Fitting a nanobody to a bacterial KH domain protein

A phenylalanine on a helix near the end of the target chain is the landmark of this site, with a second phenylalanine in the loop that follows and a leucine-bearing strand nearby. The target is a bacterial KH domain-containing protein, and the binder is a 118-residue nanobody. Every structure and every change in binding described here comes from computer prediction, with nothing measured at the bench.

Target sequence: MESETNLDLTGDIRSLIEPLVSKPEAVLIRRMDKPEHLGRKEQNYLILCEKDDLGKLIGRHGVISDSLRTILNVSVKNMRKKVHLRFESFEEFNGSK

Starting nanobody: EVQLQASGGGLVQPGGSLRLSCAASGIVSSISYMSWYRQAPGKQREVVATINSKGETVYQDSVEGRFTISRDMAKNTVYLQMNSLKPEDTAVYFCNAVSSPPGPKHYWGQGTQVTVSS

Folding the sequences together gives this model.
Amino acid sequence: MESETNLDLTGDIRSLIEPLVSKPEAVLIRRMDKPEHLGRKEQNYLILCEKDDLGKLIGRHGVISDSLRTILNVSVKNMRKKVHLRFESFEEFNGSK
Amino acid sequence: EVQLQASGGGLVQPGGSLRLSCAASGIVSSISYMSWYRQAPGKQREVVATINSKGETVYQDSVEGRFTISRDMAKNTVYLQMNSLKPEDTAVYFCNAVSSPPGPKHYWGQGTQVTVSS
Repeated sequence: MESETNLDLTGDIRSLIEPLVSKPEAVLIRRMDKPEHLGRKEQNYLILCEKDDLGKLIGRHGVISDSLRTILNVSVKNMRKKVHLRFESFEEFNGSK
Repeated sequence: EVQLQASGGGLVQPGGSLRLSCAASGIVSSISYMSWYRQAPGKQREVVATINSKGETVYQDSVEGRFTISRDMAKNTVYLQMNSLKPEDTAVYFCNAVSSPPGPKHYWGQGTQVTVSS
């Protein structure tokens, strides 16, 4: 079966995140799914931000990041999609690991 | 400290291509990652692309598939290949390097103007 219509939530994610950070100019969002998998149920996004903003996006006990995931997943429920968000700082992305 | 020299901007028609270069000098061994930013007239500066020490890349959604950031480790130079340029790509492009540790400390190059106009 050919892939369903490609959903791209990058702009929606950016709109939710930018008011929460102090350096919105340093936010990058990347769809992590391979091009051939874009029509699948699981939609994976990476959000990169400055180190000091990472805590703001996650929040105490993950409450902010969980709220962001909930909002996005409600918005795509009728499309039978599930959105996953991964938050990293640029330092984590550079990873010495 | 680190000095950055950016070049390669210019005037180009929609659909055209440009290649930006940013050469790093000074204490370059301390650089953890490098990025390209841009600032359009009257707009806030924004990150366009980043490349980490392992060569992994992330792009702003508006340029994904059209721009490619790359690096020459031997020359401590990062490039931004810009294809399929659009008028909305018109901006001053800045390269950025971040050192760590101690860190993070940001270093900025002088901007290079990219103008996409028919």

Residues are numbered sequentially along each chain, not by an antibody scheme. At the start, the nanobody's Y33 and T50 lean on that landmark, the target's F90, and much of CDR2 gathers around the target's F93. The framework helps too: its V47 makes a backbone hydrogen bond with the target's E25. Each design edits the baseline, meaning the best sequence so far, and is compared with it.

The first design is Y33K/Y59M. In the nanobody, Y33 of CDR1 rests against the target's F90, while Y59 of CDR2 only grazes the target's L28 and I29. Computed binding goes down, and the baseline stays. The complex cannot be modelled with confidence, so there are no new contacts to read. Losing the ring next to F90 may matter, but either edit could be responsible.

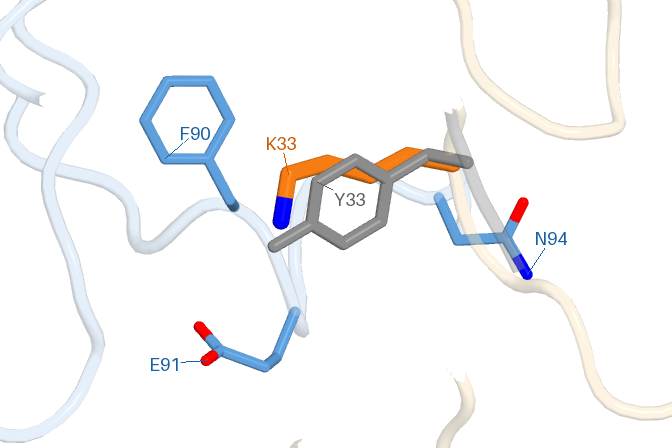
Y33K near the target's F90, E91 and N94, with the old side chain in gray, the new one in orange and target residues in blue. Dashes in these pictures mark polar contacts in a single prediction; some don't hold up in repeat predictions, and the text doesn't count them.

E56D/Y59I changes two CDR2 residues: E56, which lies against the target's F93, and the lightly engaged Y59. The pair is predicted to improve binding and becomes the baseline. D56 still meets F93, and I59 just brushes the target's L28 and R30. More happens elsewhere. The nanobody's Q60 gains hydrogen bonds to the target's R14 and the backbone of V27, and its Y37 reaches the target's E25. Meanwhile its T57 loses a hydrogen bond to the target's R30, and its D61 a salt bridge to R14. The smaller side chains may let the framework settle differently, though neither edit can take the credit alone.

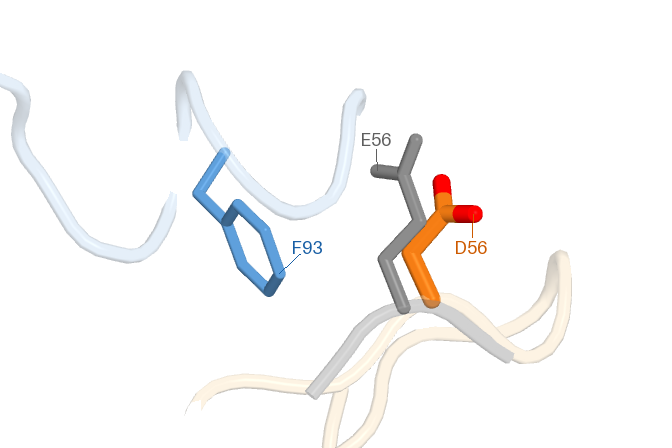
E56D beside the target's F93.

T50M lengthens a CDR2 threonine that sits against the target's F90 and F93. Computed binding falls sharply, and the edit is dropped. No reliable placement of the nanobody emerges. A plausible reading is that the short threonine fits a space by the two rings where methionine cannot.

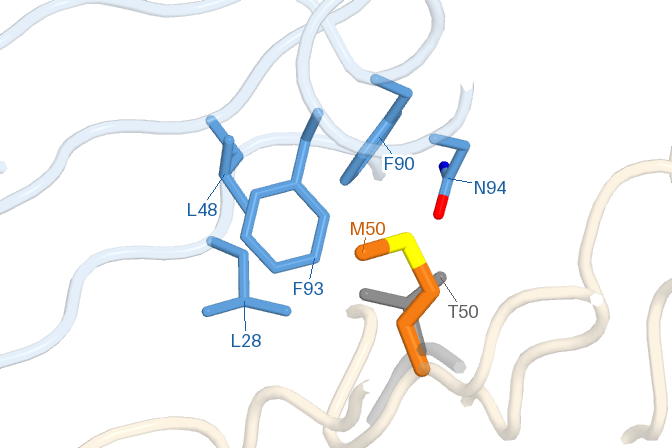
T50M among the target's L28, L48, F90, F93 and N94.

I59N puts a polar amide in place of the isoleucine that skims the target's L28 and R30. This is predicted to improve binding, so N59 joins D56 in the baseline. The asparagine touches the same residues just as lightly, but in the framework Q44 now meets the target's P24, and D61 meets its R30. Direct contacts at position 59 do not explain the gain, which may come from how the neighboring backbone sits.

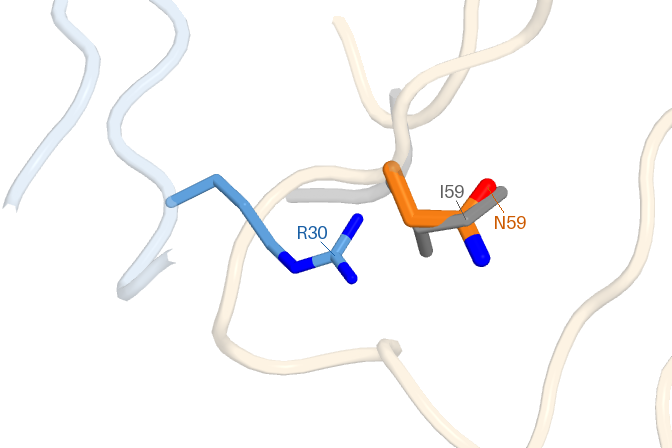
I59N with the target's R30.

S53N/N59Y enlarges S53, a CDR2 residue in faint contact with the target's N94, and returns the starting tyrosine to position 59, at the fringe of the target's L28 and R30. Computed binding goes down a long way, and neither edit is kept. N53 finds no stable partner, and Y59 only grazes the target's L28 and I29. Although the nanobody's T50 picks up the target's L28, its Q60 loses the hydrogen bonds to R14 and V27, and its Q44 leaves P24. Those framework contacts appeared after tyrosine left position 59, which casts suspicion on its return without clearing S53N.

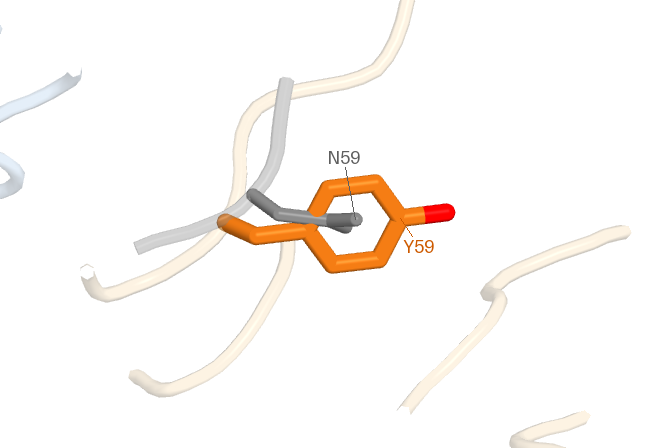
N59Y, with no target residue close enough to be drawn.

T50R brings a long, charged side chain to the threonine's place against the target's F90 and F93. It is predicted to impair binding severely, and the baseline holds. R50 keeps F90 but not F93. The nanobody's N52 loses its hydrogen bond to the F93 backbone, and both N52 and Y33 part from the target's N94, although D61 gains a salt bridge with the target's R30. As with methionine, the extra length probably crowds this spot.

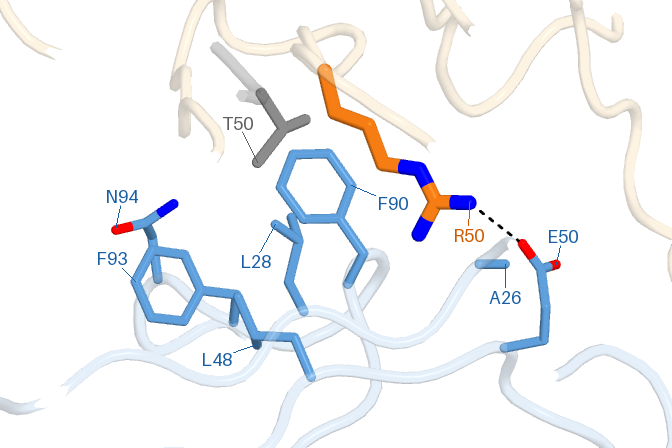
T50R with the target's A26, L28, L48, E50, F90, F93 and N94.

Y33F removes only the hydroxyl from the tyrosine, which in this baseline contacts the target's F90 and N94. Computed binding drops steeply, so the tyrosine stays. F33 touches the same residues, while farther off the nanobody's Q44 and D61 let go of the target's P24 and R30. The local contacts do not account for so large an effect, though a wholly nonpolar ring may be a poor match for the polar residues around F90.

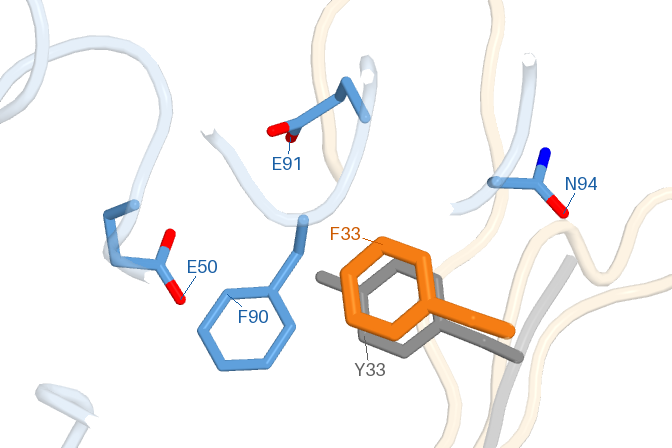
Y33F near the target's E50, F90, E91 and N94.

S53F swaps the small serine at the edge of the target's N94 for an aromatic ring. The edit is predicted to impair binding and is set aside. F53 makes only glancing contact with the target's N94 and G95. That stretch of loop presumably offers too little greasy surface to bury a ring.

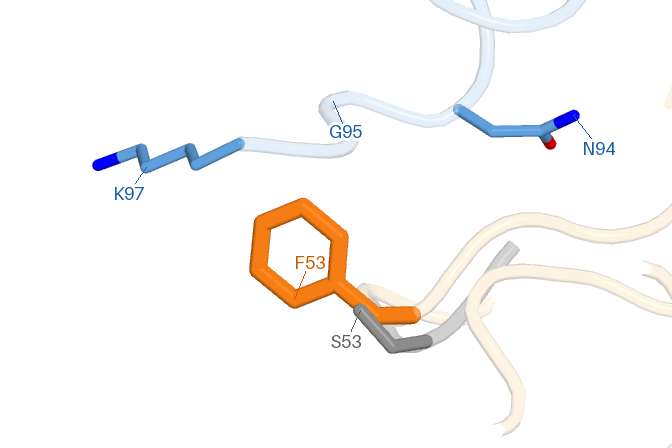
S53F by the target's N94, G95 and K97.

Y33R replaces the tyrosine lying against the target's F90 and N94 with arginine. Computed binding goes up, and R33 enters the baseline alongside D56 and N59. The arginine still rests on F90 and adds salt bridges to the target's E50 and E91. Its shape likely suits the spot, with a hydrocarbon stem for the ring and a positive tip for the acids. Elsewhere, the nanobody's Q44 gains a hydrogen bond to the target's E18, and its D56 one to the backbone of G95, while its T50 and N52 give up contacts with F93 and N94. Lysine is also positive, but it was tried only with Y59M on the starting sequence, so the earlier result does not settle what charge alone can do.

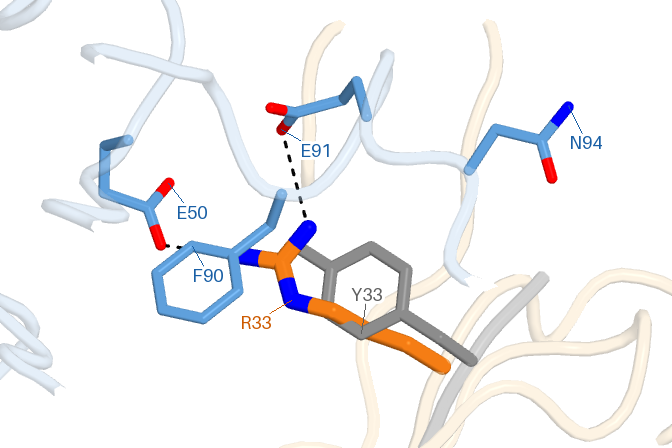
Y33R with the target's E50, F90, E91 and N94.

R33N trades that arginine, with its hold on the target's E50, E91 and F90, for a short neutral amide. The predicted result is a large loss of binding, and R33 remains. N33 keeps F90 but loses the salt bridges. The nanobody's N52 regains the target's F93 and its Y37 reaches A26, yet its Q44 loses E18 and P24, and its Q60 loses V27. Touching F90 appears not to be enough without the reach and charge to engage the acids.

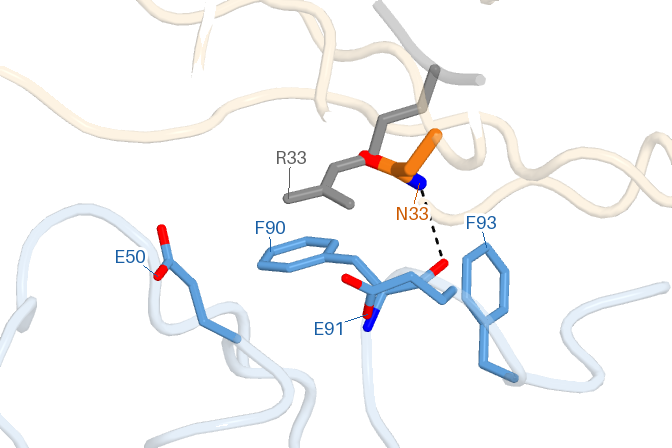
R33N with the target's E50, F90, E91 and F93.

R33W/T50Q alters both nanobody residues that lie against the target's F90, including the arginine paired with its E50 and E91. Computed binding goes down heavily, leaving the baseline as it is. W33 spreads over the target's F90, E91 and N94, and Q50 touches F90 and hydrogen bonds to N94. The nanobody's H106 also gains a hydrogen bond to the target's E50. However, the salt bridges are gone, and the nanobody's D56 leaves the target's G95. Lost charge and crowding at position 50 are both plausible causes, and this design cannot separate them.

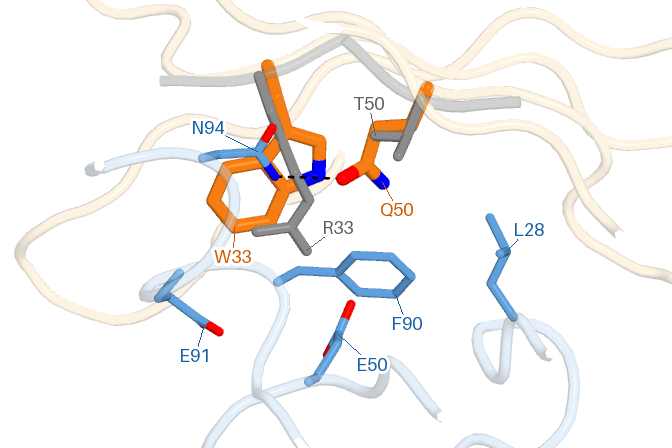
R33W/T50Q with the target's L28, E50, F90, E91 and N94.

H106K moves to CDR3, where the histidine lightly touches the target's K23 and E50. It is predicted to impair binding and is not carried forward. K106 forms a salt bridge with E50 but also comes close to the positive K23, and the nanobody's Q44 loses its hydrogen bond to the target's E18. Repulsion may outweigh the attraction, especially as R33 already pairs with that glutamate.

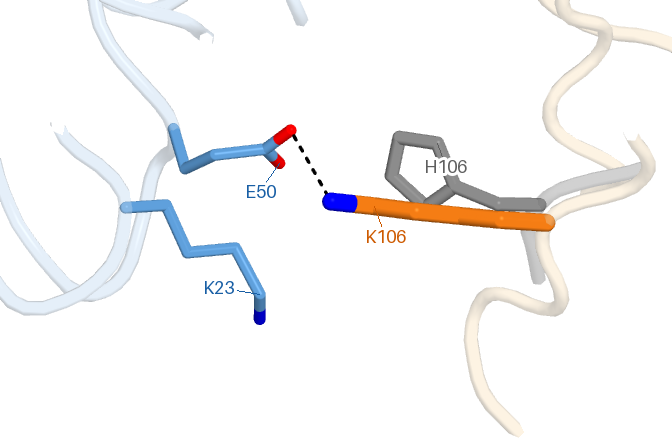
H106K with the target's K23 and E50.

N52Y enlarges a CDR2 asparagine that now only brushes the target's F93. Computed binding plunges, and the asparagine is retained. The prediction gives no trustworthy arrangement of the complex, so any explanation is tentative, but there may be no room for another ring beside F93.

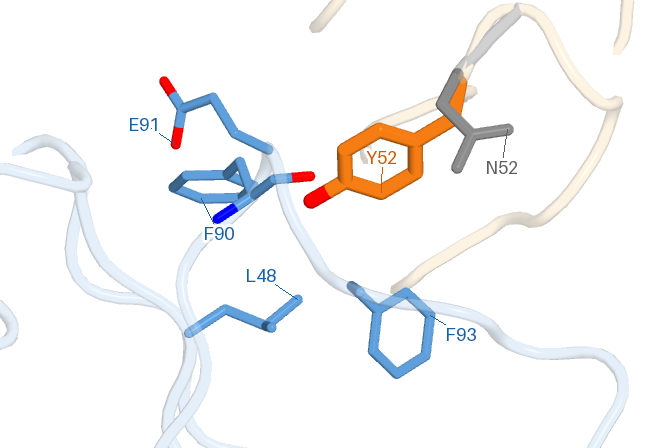
N52Y laid onto the baseline's pose, with the target's L48, F90, E91 and F93.

H106Y offers a neutral ring in place of the histidine at the margin of the target's K23 and E50. Predicted binding is essentially unchanged, so the baseline keeps H106. Y106 lies against both residues and hydrogen bonds to E50. It avoids lysine's like-charge problem, but its added contacts seem to be worth little here.

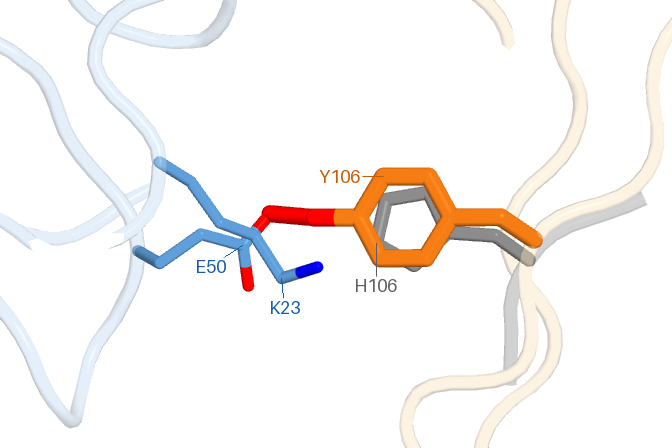
H106Y with the target's K23 and E50.

N59I restores isoleucine where asparagine skims the target's L28 and R30, this time with R33 present. Computed binding goes down, and N59 stays. The isoleucine makes the same faint contacts, which again leave the difference unexplained. Still, the predictions now prefer asparagine to isoleucine in two backgrounds.

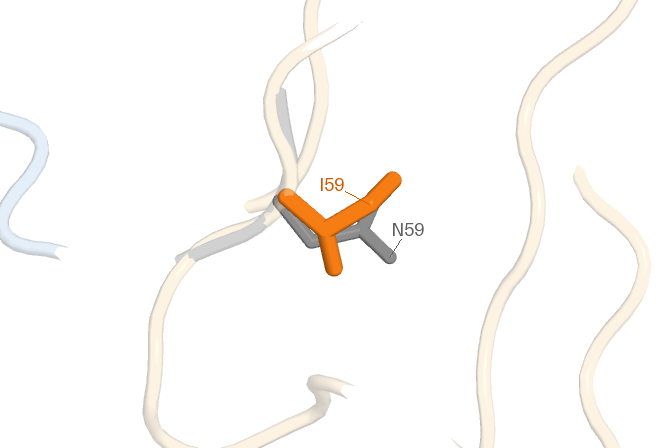
N59I, with no target residue near enough to be shown.

V58M extends a CDR2 valine nestled against the target's L28, L48 and F93. Computed binding stays about level, and the edit is not adopted. M58 keeps those partners and also reaches the target's R30, M32 and L46, while the nanobody's V47 gains the target's F90 and its T50 and N52 regain F93. Valine may already cover the part of this hydrophobic patch that counts, with methionine's flexibility offsetting its reach.

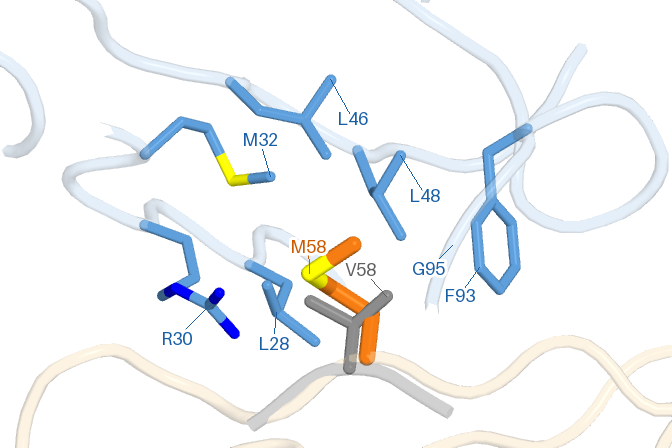
V58M among the target's L28, R30, M32, L46, L48, F93 and G95.

The best design overall is Y33R/E56D/Y59N relative to the start. It is predicted to bind far better than the starting nanobody, and its interface is modelled with confidence.

Final nanobody: EVQLQASGGGLVQPGGSLRLSCAASGIVSSISRMSWYRQAPGKQREVVATINSKGDTVNQDSVEGRFTISRDMAKNTVYLQMNSLKPEDTAVYFCNAVSSPPGPKHYWGQGTQVTVSS

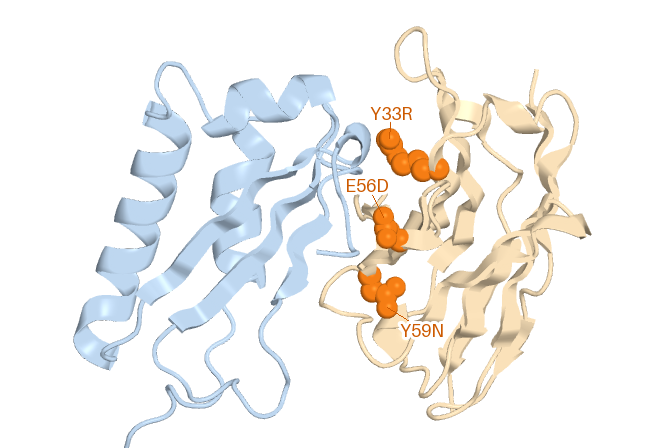
The whole final complex, with the target in pale blue, the nanobody in pale orange and the side chains that differ from the start as orange spheres.

Against this target, the predictions favor an arginine at nanobody position 33, able to lie along the target's F90 and pair with its E50 and E91. They favor a short threonine at 50, also against F90, and a hydrophobic side chain at 58, valine or methionine, for the target's L28, L48 and F93. Small polar residues suit positions 52, 53 and 59. D56 hydrogen bonds to the target's G95 backbone, though that edit was never tested alone.

The framework carries much of the remaining modelled interface, although it was not edited. The nanobody's Y37, R45 and V47 gather at the target's E25, and its Q44 meets E18 and P24. Its Q60 and D61 hydrogen bond along the target's backbone from V27 to R31, and its E64 pairs with R30. The predictions argue against longer side chains at nanobody position 50, aromatic rings at 52 or 53, phenylalanine or asparagine at 33, and a lysine at 106 beside the target's K23. They also give no reason to chase extra contacts for their own sake, since tyrosine at 106 and methionine at 58 both touch more of the target without improving computed binding.